# Fitting a nanobody to the surface of CutA

The patch this nanobody covers on CutA, a cation tolerance protein from Opitutaceae, combines aromatic rings with negative charge. One part is a loop carrying a proline, a tyrosine and an aspartate. The other is a stretch of strands where a tyrosine and a tryptophan lie near glutamates.

Target sequence: MRLGWTTLSERADAEKLARAAVAQGLAACVKIEGPICSVYRWQGKVEEALEYRLCFKLLPEHSAALEALVHRLHPYDIPEWVCVDAAQISEKYLSWAQQPC

Starting nanobody: QVQLVESGGGLVQAGDSLRLSCAASGRTFSKYSYGWFRQALGKEREFVAVINLNNGRTYYTDSVKGRFTISRDNAKNTVYLQMNSLKPEDTAVYYCARGKIVRATSSSAQLNVDYWGQGTQVTVSS

Co-folded model of the target and the binder:
Amino acid sequence: MRLGWTTLSERADAEKLARAAVAQGLAACVKIEGPICSVYRWQGKVEEALEYRLCFKLLPEHSAALEALVHRLHPYDIPEWVCVDAAQISEKYLSWAQQPC
Amino acid sequence: QVQLVESGGGLVQAGDSLRLSCAASGRTFSKYSYGWFRQALGKEREFVAVINLNNGRTYYTDSVKGRFTISRDNAKNTVYLQMNSLKPEDTAVYYCARGKIVRATSSSAQLNVDYWGQGTQVTVSS
Repeated sequence: MRLGWTTLSERADAEKLARAAVAQGLAACVKIEGPICSVYRWQGKVEEALEYRLCFKLLPEHSAALEALVHRLHPYDIPEWVCVDAAQISEKYLSWAQQPC
Repeated sequence: QVQLVESGGGLVQAGDSLRLSCAASGRTFSKYSYGWFRQALGKEREFVAVINLNNGRTYYTDSVKGRFTISRDNAKNTVYLQMNSLKPEDTAVYYCARGKIVRATSSSAQLNVDYWGQGTQVTVSS
């Protein structure tokens, strides 16, 4: 099981991306969190913005295809995409995540 | 090396239309985002419009929504800004920019610019 994260500014875009990932079988589920406060440097200044964060739960074999979908549908040219592998996953949850459809 | 060449500026009356063009030289036109920024006398340069050529998404500042349309012609490596219903407050030097969108909302975009055009003057008299 792998977890992947991206962020974007509009909830409608988050919903569209999340639904596409699940409908195409690339993520078992997607959590949409927000609004969150992103803090970053832009043109020499520290700025803040409200964004939505998506957490994708995916099987590793879908990782390349899911990343491609994120880059295709994401409104930014340079989207965040960060993944980690789960150290543990319950057997029941993994069995559910591996089901076709 | 990329060059951006703006054209189509001029002096017009309020209510008139103008179309600005930005011709891009170099490779990989469709892999970037292109935007228009403007700078009025005594003011900071401000975002007007941007188009992401990869996915076709467009973003406009609120004051130009419904009046300005950004578009592209991939065969000519050219981005356009159609400016309708011009107002005296639209008077500015308009700059074309190429870059990558880092963050965008429905009314703003942060474009990480790697090339700027020279600018074209648009003057709208009352």

Residues are numbered sequentially along each chain, not by an antibody scheme. All structures here are predicted, and each effect on binding is a computed judgment of the interface, not a measurement.

At the start, the binder's Ser33 in CDR1 and Asn52 in CDR2 hydrogen-bond to the target's Asp77. CDR3 runs along that same target loop and reaches CutA's Tyr40, Trp42, Glu47 and Glu51. Each trial makes one or more swaps in the incumbent, the best design so far.

## 1. What does Asn54Leu/Ile101Tyr do?

The pair scores far below the starting design. In CDR2, Asn54 only grazes the target's Asp77, while Ile101 in CDR3 rests against CutA's Tyr76 and pairs its backbone with those of Asp77 and Ile78. The variant has no reliable placement on the target. A bulky tyrosine might disturb that pairing, but the two swaps cannot be judged separately.

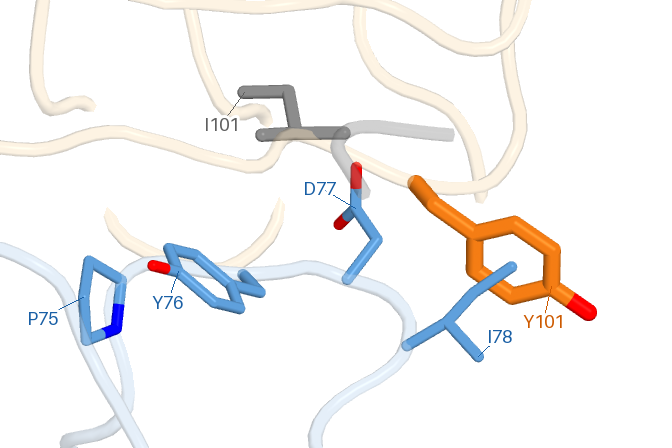
Ile101Tyr overlaid on the earlier pose, with the old side chain gray, the new one orange and target residues Pro75 to Ile78 blue. Throughout, dashed lines are the polar contacts of just the one model drawn; the discussion ignores those that don't recur across predictions.

## 2. How does Asn54Arg fare?

It scores above the starting design and becomes the incumbent. Where asparagine hardly reached CutA's Asp77, arginine forms a salt bridge with it and hydrogen-bonds to the target backbone at His74 and Tyr76. The binder's Arg57 also settles against the target's Pro75. A long, positive side chain seems well suited to a loop offering both a carboxylate and backbone carbonyls.

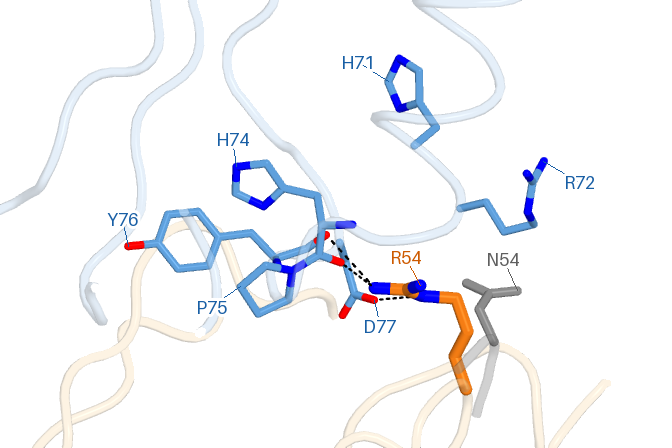
Asn54Arg beside the target's His74, Tyr76 and Asp77.

## 3. What happens with Arg54His?

Histidine scores below the incumbent. It merely brushes CutA's Arg72, giving up the salt bridge and backbone hydrogen bonds, and the binder's Arg57 leaves the target's Pro75. Shorter and mostly neutral, histidine probably cannot do arginine's job.

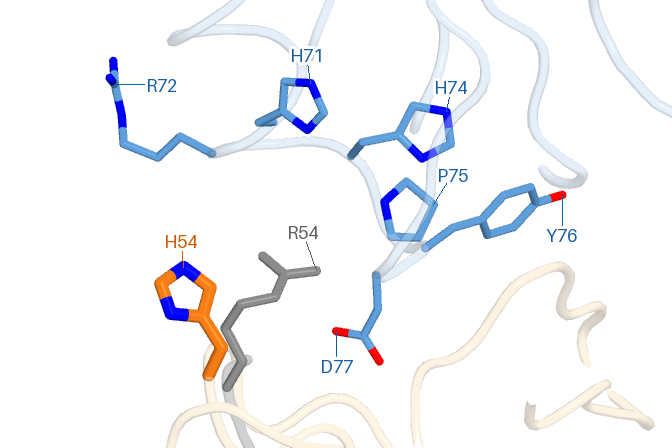
Arg54His beside the target's Arg72, His74 and Asp77.

## 4. Where does Arg54Asn/Gly56Asn land?

This variant scores below the incumbent, so Arg54 stays. Back as asparagine, position 54 again only skims the target's Asp77. Position 56, also in CDR2, makes no lasting contact in either form. The lost arginine contacts are a likely cause, though Gly56Asn may contribute.

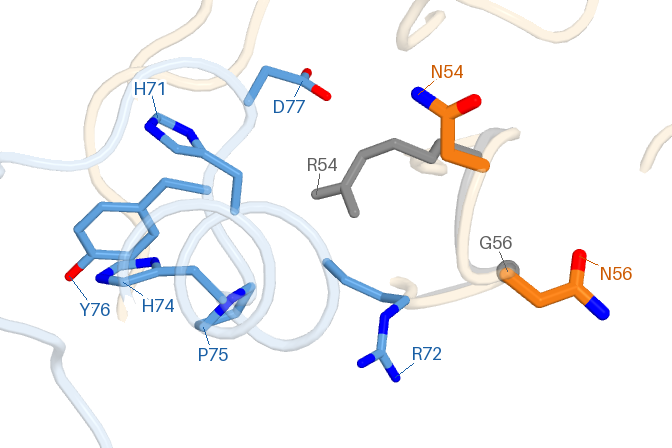
Arg54Asn/Gly56Asn with the target's His74, Tyr76 and Asp77.

## 5. What comes of Asn52His/Arg103His?

Together they score below the incumbent. His52 keeps a hydrogen bond to CutA's Asp77 and adds contacts with His74 and Pro75. In CDR3, His103 still lies against the target's Tyr40 and Tyr76 but lacks arginine's salt bridge to Glu51.

The binder's Leu53, Tyr59 and Asn112 gain contacts, while Arg54 loses its hold on the target loop. The new contacts apparently fail to repay the lost charge pairs, although neither swap can be blamed alone.

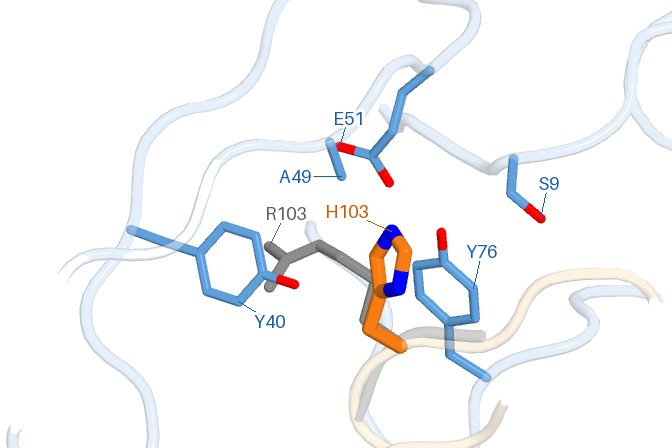
Arg103His among the target's Tyr40, Ala49, Glu51 and Tyr76.

## 6. What is the effect of Ser33Asp?

The design scores far below the incumbent. Serine in CDR1 hydrogen-bonds to the target's Asp77, and with aspartate there the complex cannot be modelled with confidence. Repulsion between neighboring carboxylates is a plausible reason.

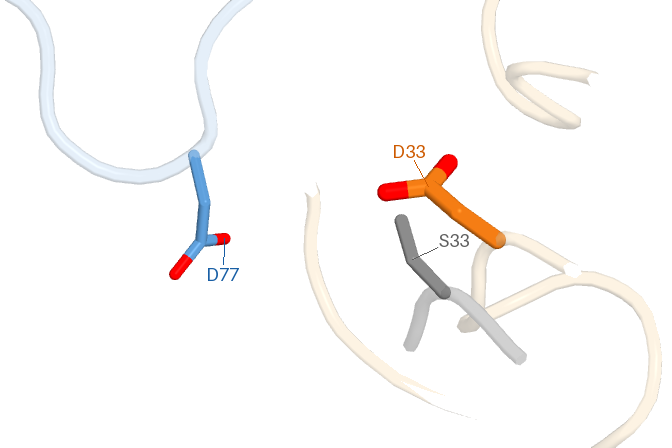
Ser33Asp with the target's Asp77.

## 7. How does Lys100Arg compare?

It scores about level with the incumbent, and Lys100 is kept. Either side chain at this CDR3 position lies against CutA's Asp77 and Ile78, so arginine's broader charged tip appears to add little.

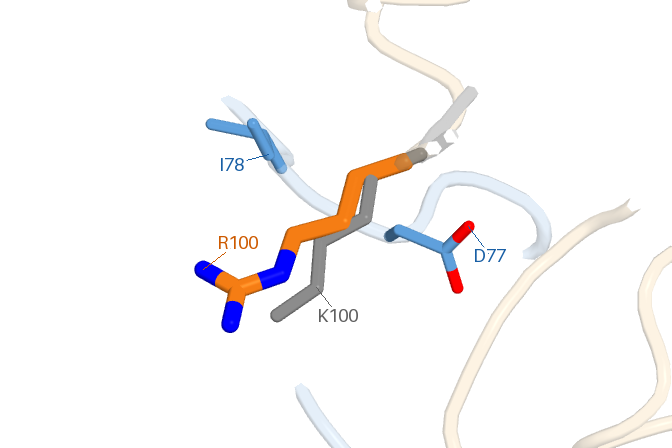
Lys100Arg next to the target's Asp77 and Ile78.

## 8. What does Ile101His change?

This swap scores far below the incumbent. Isoleucine sits against the target's Tyr76, right where the two backbones pair, whereas histidine yields no dependable binding geometry. A polar ring may fit poorly in a place that suits a branched, hydrophobic side chain.

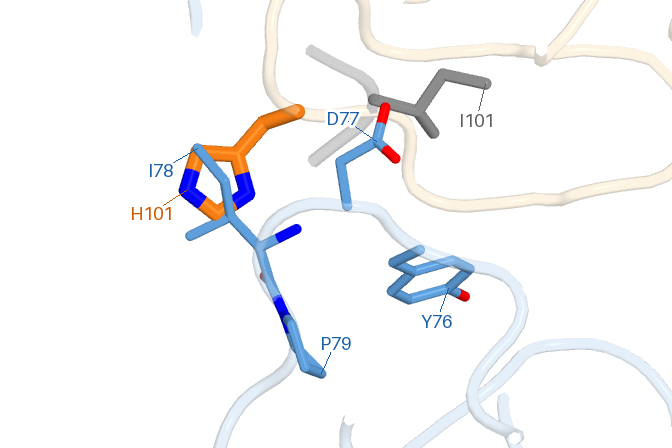
Ile101His overlaid on the earlier pose, with target residues Tyr76 to Pro79.

## 9. How does Thr105Ser/Gln110Arg turn out?

The pair scores above the incumbent, and both CDR3 swaps carry forward. Gln110 hydrogen-bonds to CutA's Tyr40 and Glu47 and leans on Tyr40 and Trp42. Arg110 gives up Tyr40, keeps Trp42 and makes a salt bridge with Glu47. Meanwhile, threonine's packing against the target's Ser9 fades to a light touch from Ser105. The new charge pair is an appealing explanation, but the swaps are not tested separately.

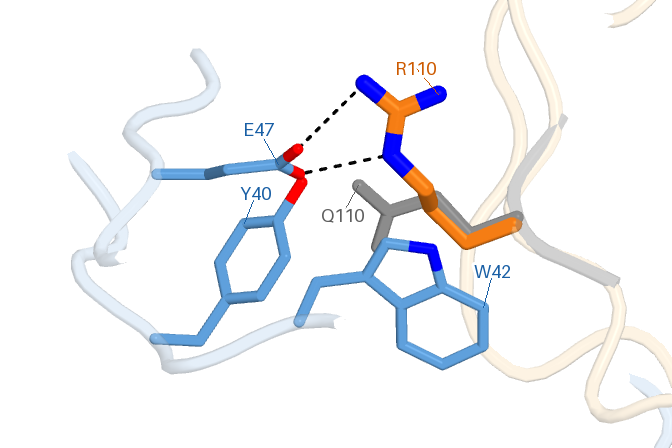
Gln110Arg with the target's Tyr40, Trp42 and Glu47.

## 10. What follows from Ser108Gly?

The design scores much the same, so Ser108 stays. Neither residue at this CDR3 position holds a contact with CutA. The binder's Ala104 gains packing against the target's Tyr76, to no evident benefit.

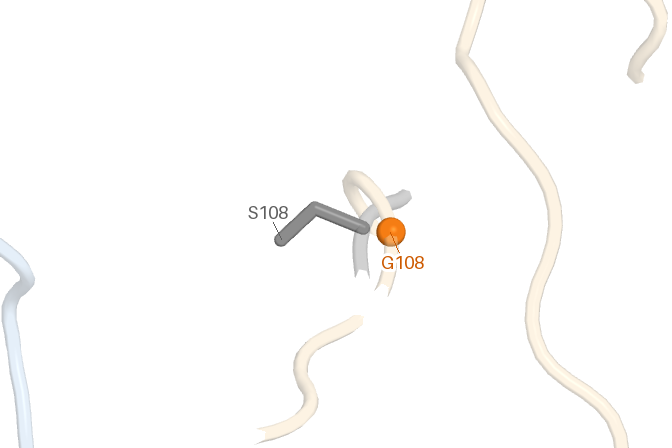
Ser108Gly, with no target residue near enough to draw.

## 11. Where does Ile101Gly leave the design?

Glycine scores far below the incumbent. A backbone hydrogen bond to CutA's Asp77 survives, but the packing against Tyr76 and the backbone pairing with Asp77 and Ile78 disappear. The binder's Asn52 and Arg54 rearrange their contacts, and its framework residue Glu44 loses a salt bridge to the target's Lys45.

With histidine also faring badly, isoleucine's shape seems to matter. It may both cover the target's tyrosine and steady its own backbone for pairing.

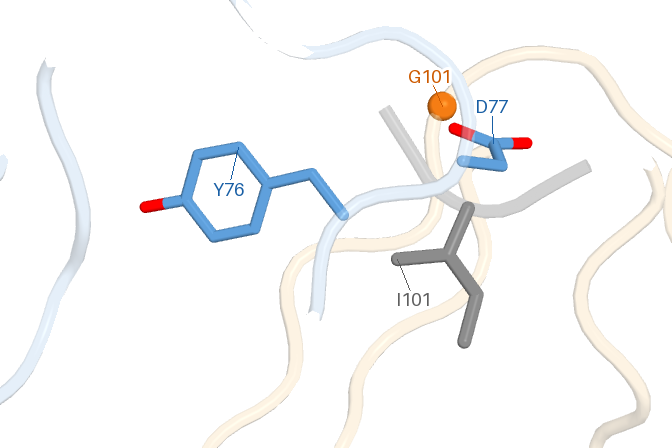
Ile101Gly beside the target's Tyr76 and Asp77.

## 12. What about Ser107Gly?

It scores on a par with the incumbent and is not adopted. This CDR3 position has no persistent target contact before or after. The binder's Arg54 loses a hydrogen bond to the backbone of CutA's Arg72, which suggests that this bond is dispensable.

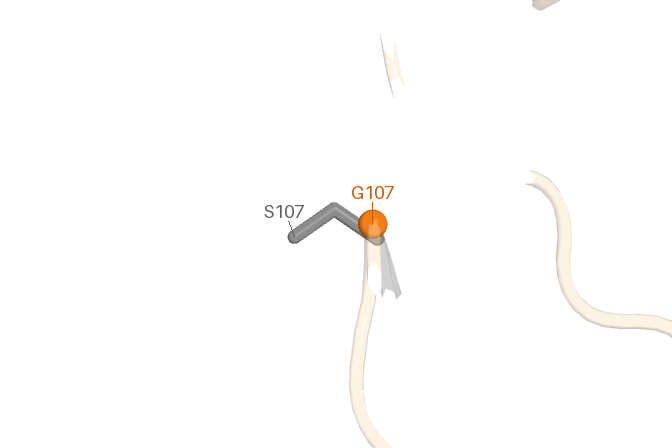
Ser107Gly, with no target residue within drawing range.

## 13. How does Arg103Lys perform?

Lysine scores about even with arginine, which remains in place. Both lie along the target's Tyr40 and Tyr76 and form a salt bridge with Glu51. The position seems to need a long side chain ending in a positive charge, and either one serves.

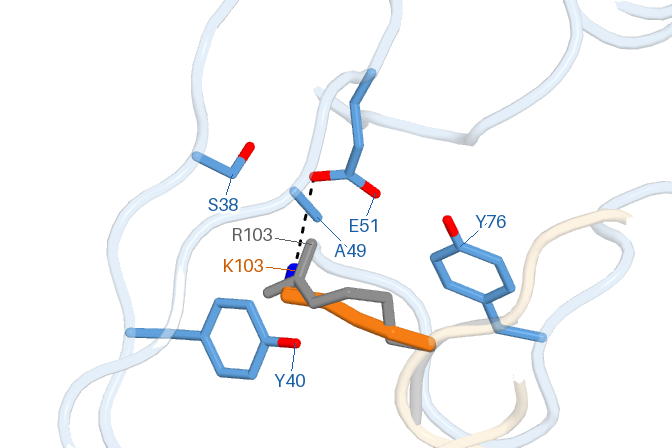
Arg103Lys among the target's Tyr40, Glu51 and Tyr76.

## 14. What results from Leu111Lys?

The variant scores far below the incumbent. Leu111 in CDR3 only brushes CutA's Trp42, yet with lysine no trustworthy pose emerges. So faint a contact does not explain the drop, though a charge here might upset the conformation of CDR3.

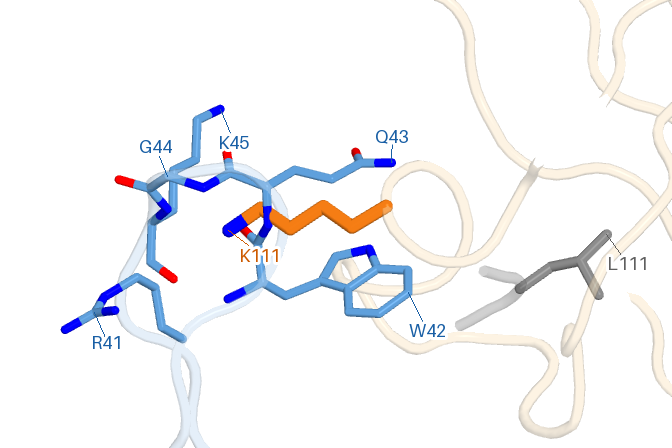
Leu111Lys overlaid on the earlier pose, near target residues Arg41 to Lys45.

## 15. What does Leu111Thr bring?

Threonine scores roughly level with the incumbent, and Leu111 stays. It grazes the target's Trp42 as leucine does, so a large hydrophobic side chain seems unnecessary. The salt bridge from the binder's Glu44 to CutA's Lys45 vanishes at no apparent cost.

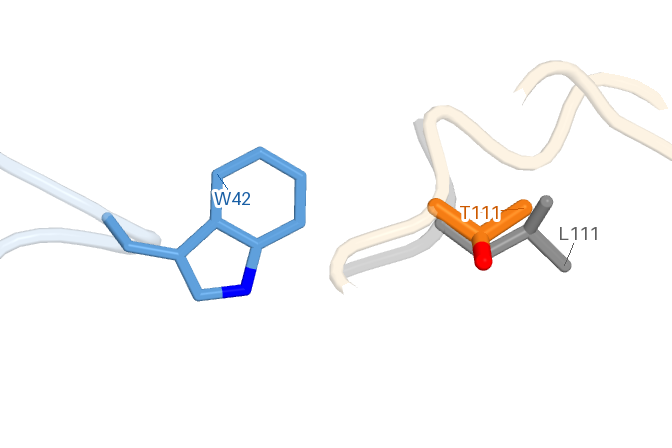
Leu111Thr near the target's Trp42.

## 16. How does Arg110Tyr play out?

Tyrosine scores below the incumbent. It lies against CutA's Tyr40, Trp42 and Glu47 and hydrogen-bonds to Tyr40 and Glu47, but cannot replace arginine's salt bridge. Pairing with the charge of Glu47 appears to matter more here than broad contact.

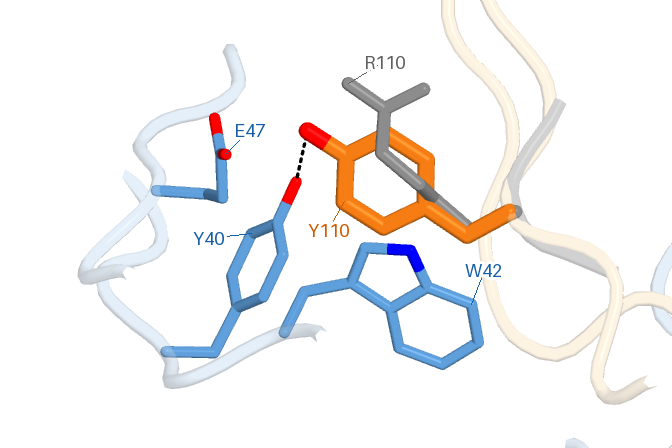
Arg110Tyr with the target's Tyr40, Trp42 and Glu47.

## What does CutA want from a binder?

The best design comes from trial 9 and carries Asn54Arg/Thr105Ser/Gln110Arg. It scores far above the start, and its interface is predicted with moderate confidence.

Final nanobody: QVQLVESGGGLVQAGDSLRLSCAASGRTFSKYSYGWFRQALGKEREFVAVINLRNGRTYYTDSVKGRFTISRDNAKNTVYLQMNSLKPEDTAVYYCARGKIVRASSSSARLNVDYWGQGTQVTVSS

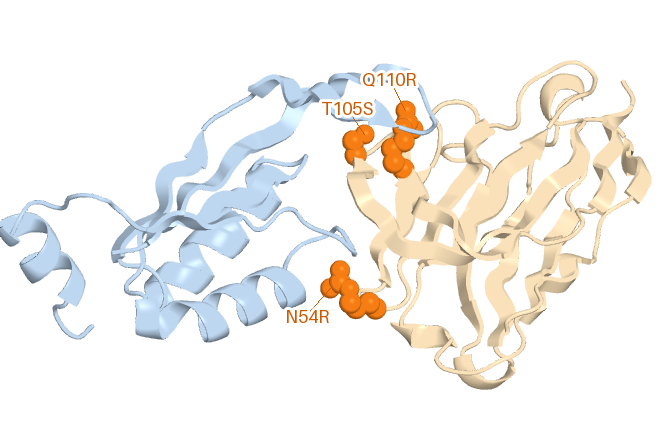
The final complex, with CutA pale blue, the nanobody pale orange and the side chains changed by Asn54Arg/Thr105Ser/Gln110Arg as orange spheres.

The predictions favor long, positive side chains facing CutA's acidic residues. In the binder, that means arginine at 54 for the target's Asp77 and nearby backbone, arginine or lysine at 103 for Glu51, and probably arginine at 110 for Glu47. The side chains at 103 and 110 also rest against the target's aromatic rings. At the target loop, the predictions favor the binder's branched, hydrophobic Ile101 with its backbone pairing, and a small, neutral hydrogen-bond donor at 33.

They disfavor aspartate at binder position 33, histidine or glycine at 101, lysine at 111, asparagine or histidine at 54, and tyrosine at 110. Arginine at 100, glycine at 107 or 108 and threonine at 111 make little difference. On this surface, extra contacts do not improve predicted binding when they come at the expense of a salt bridge to one of CutA's acidic residues.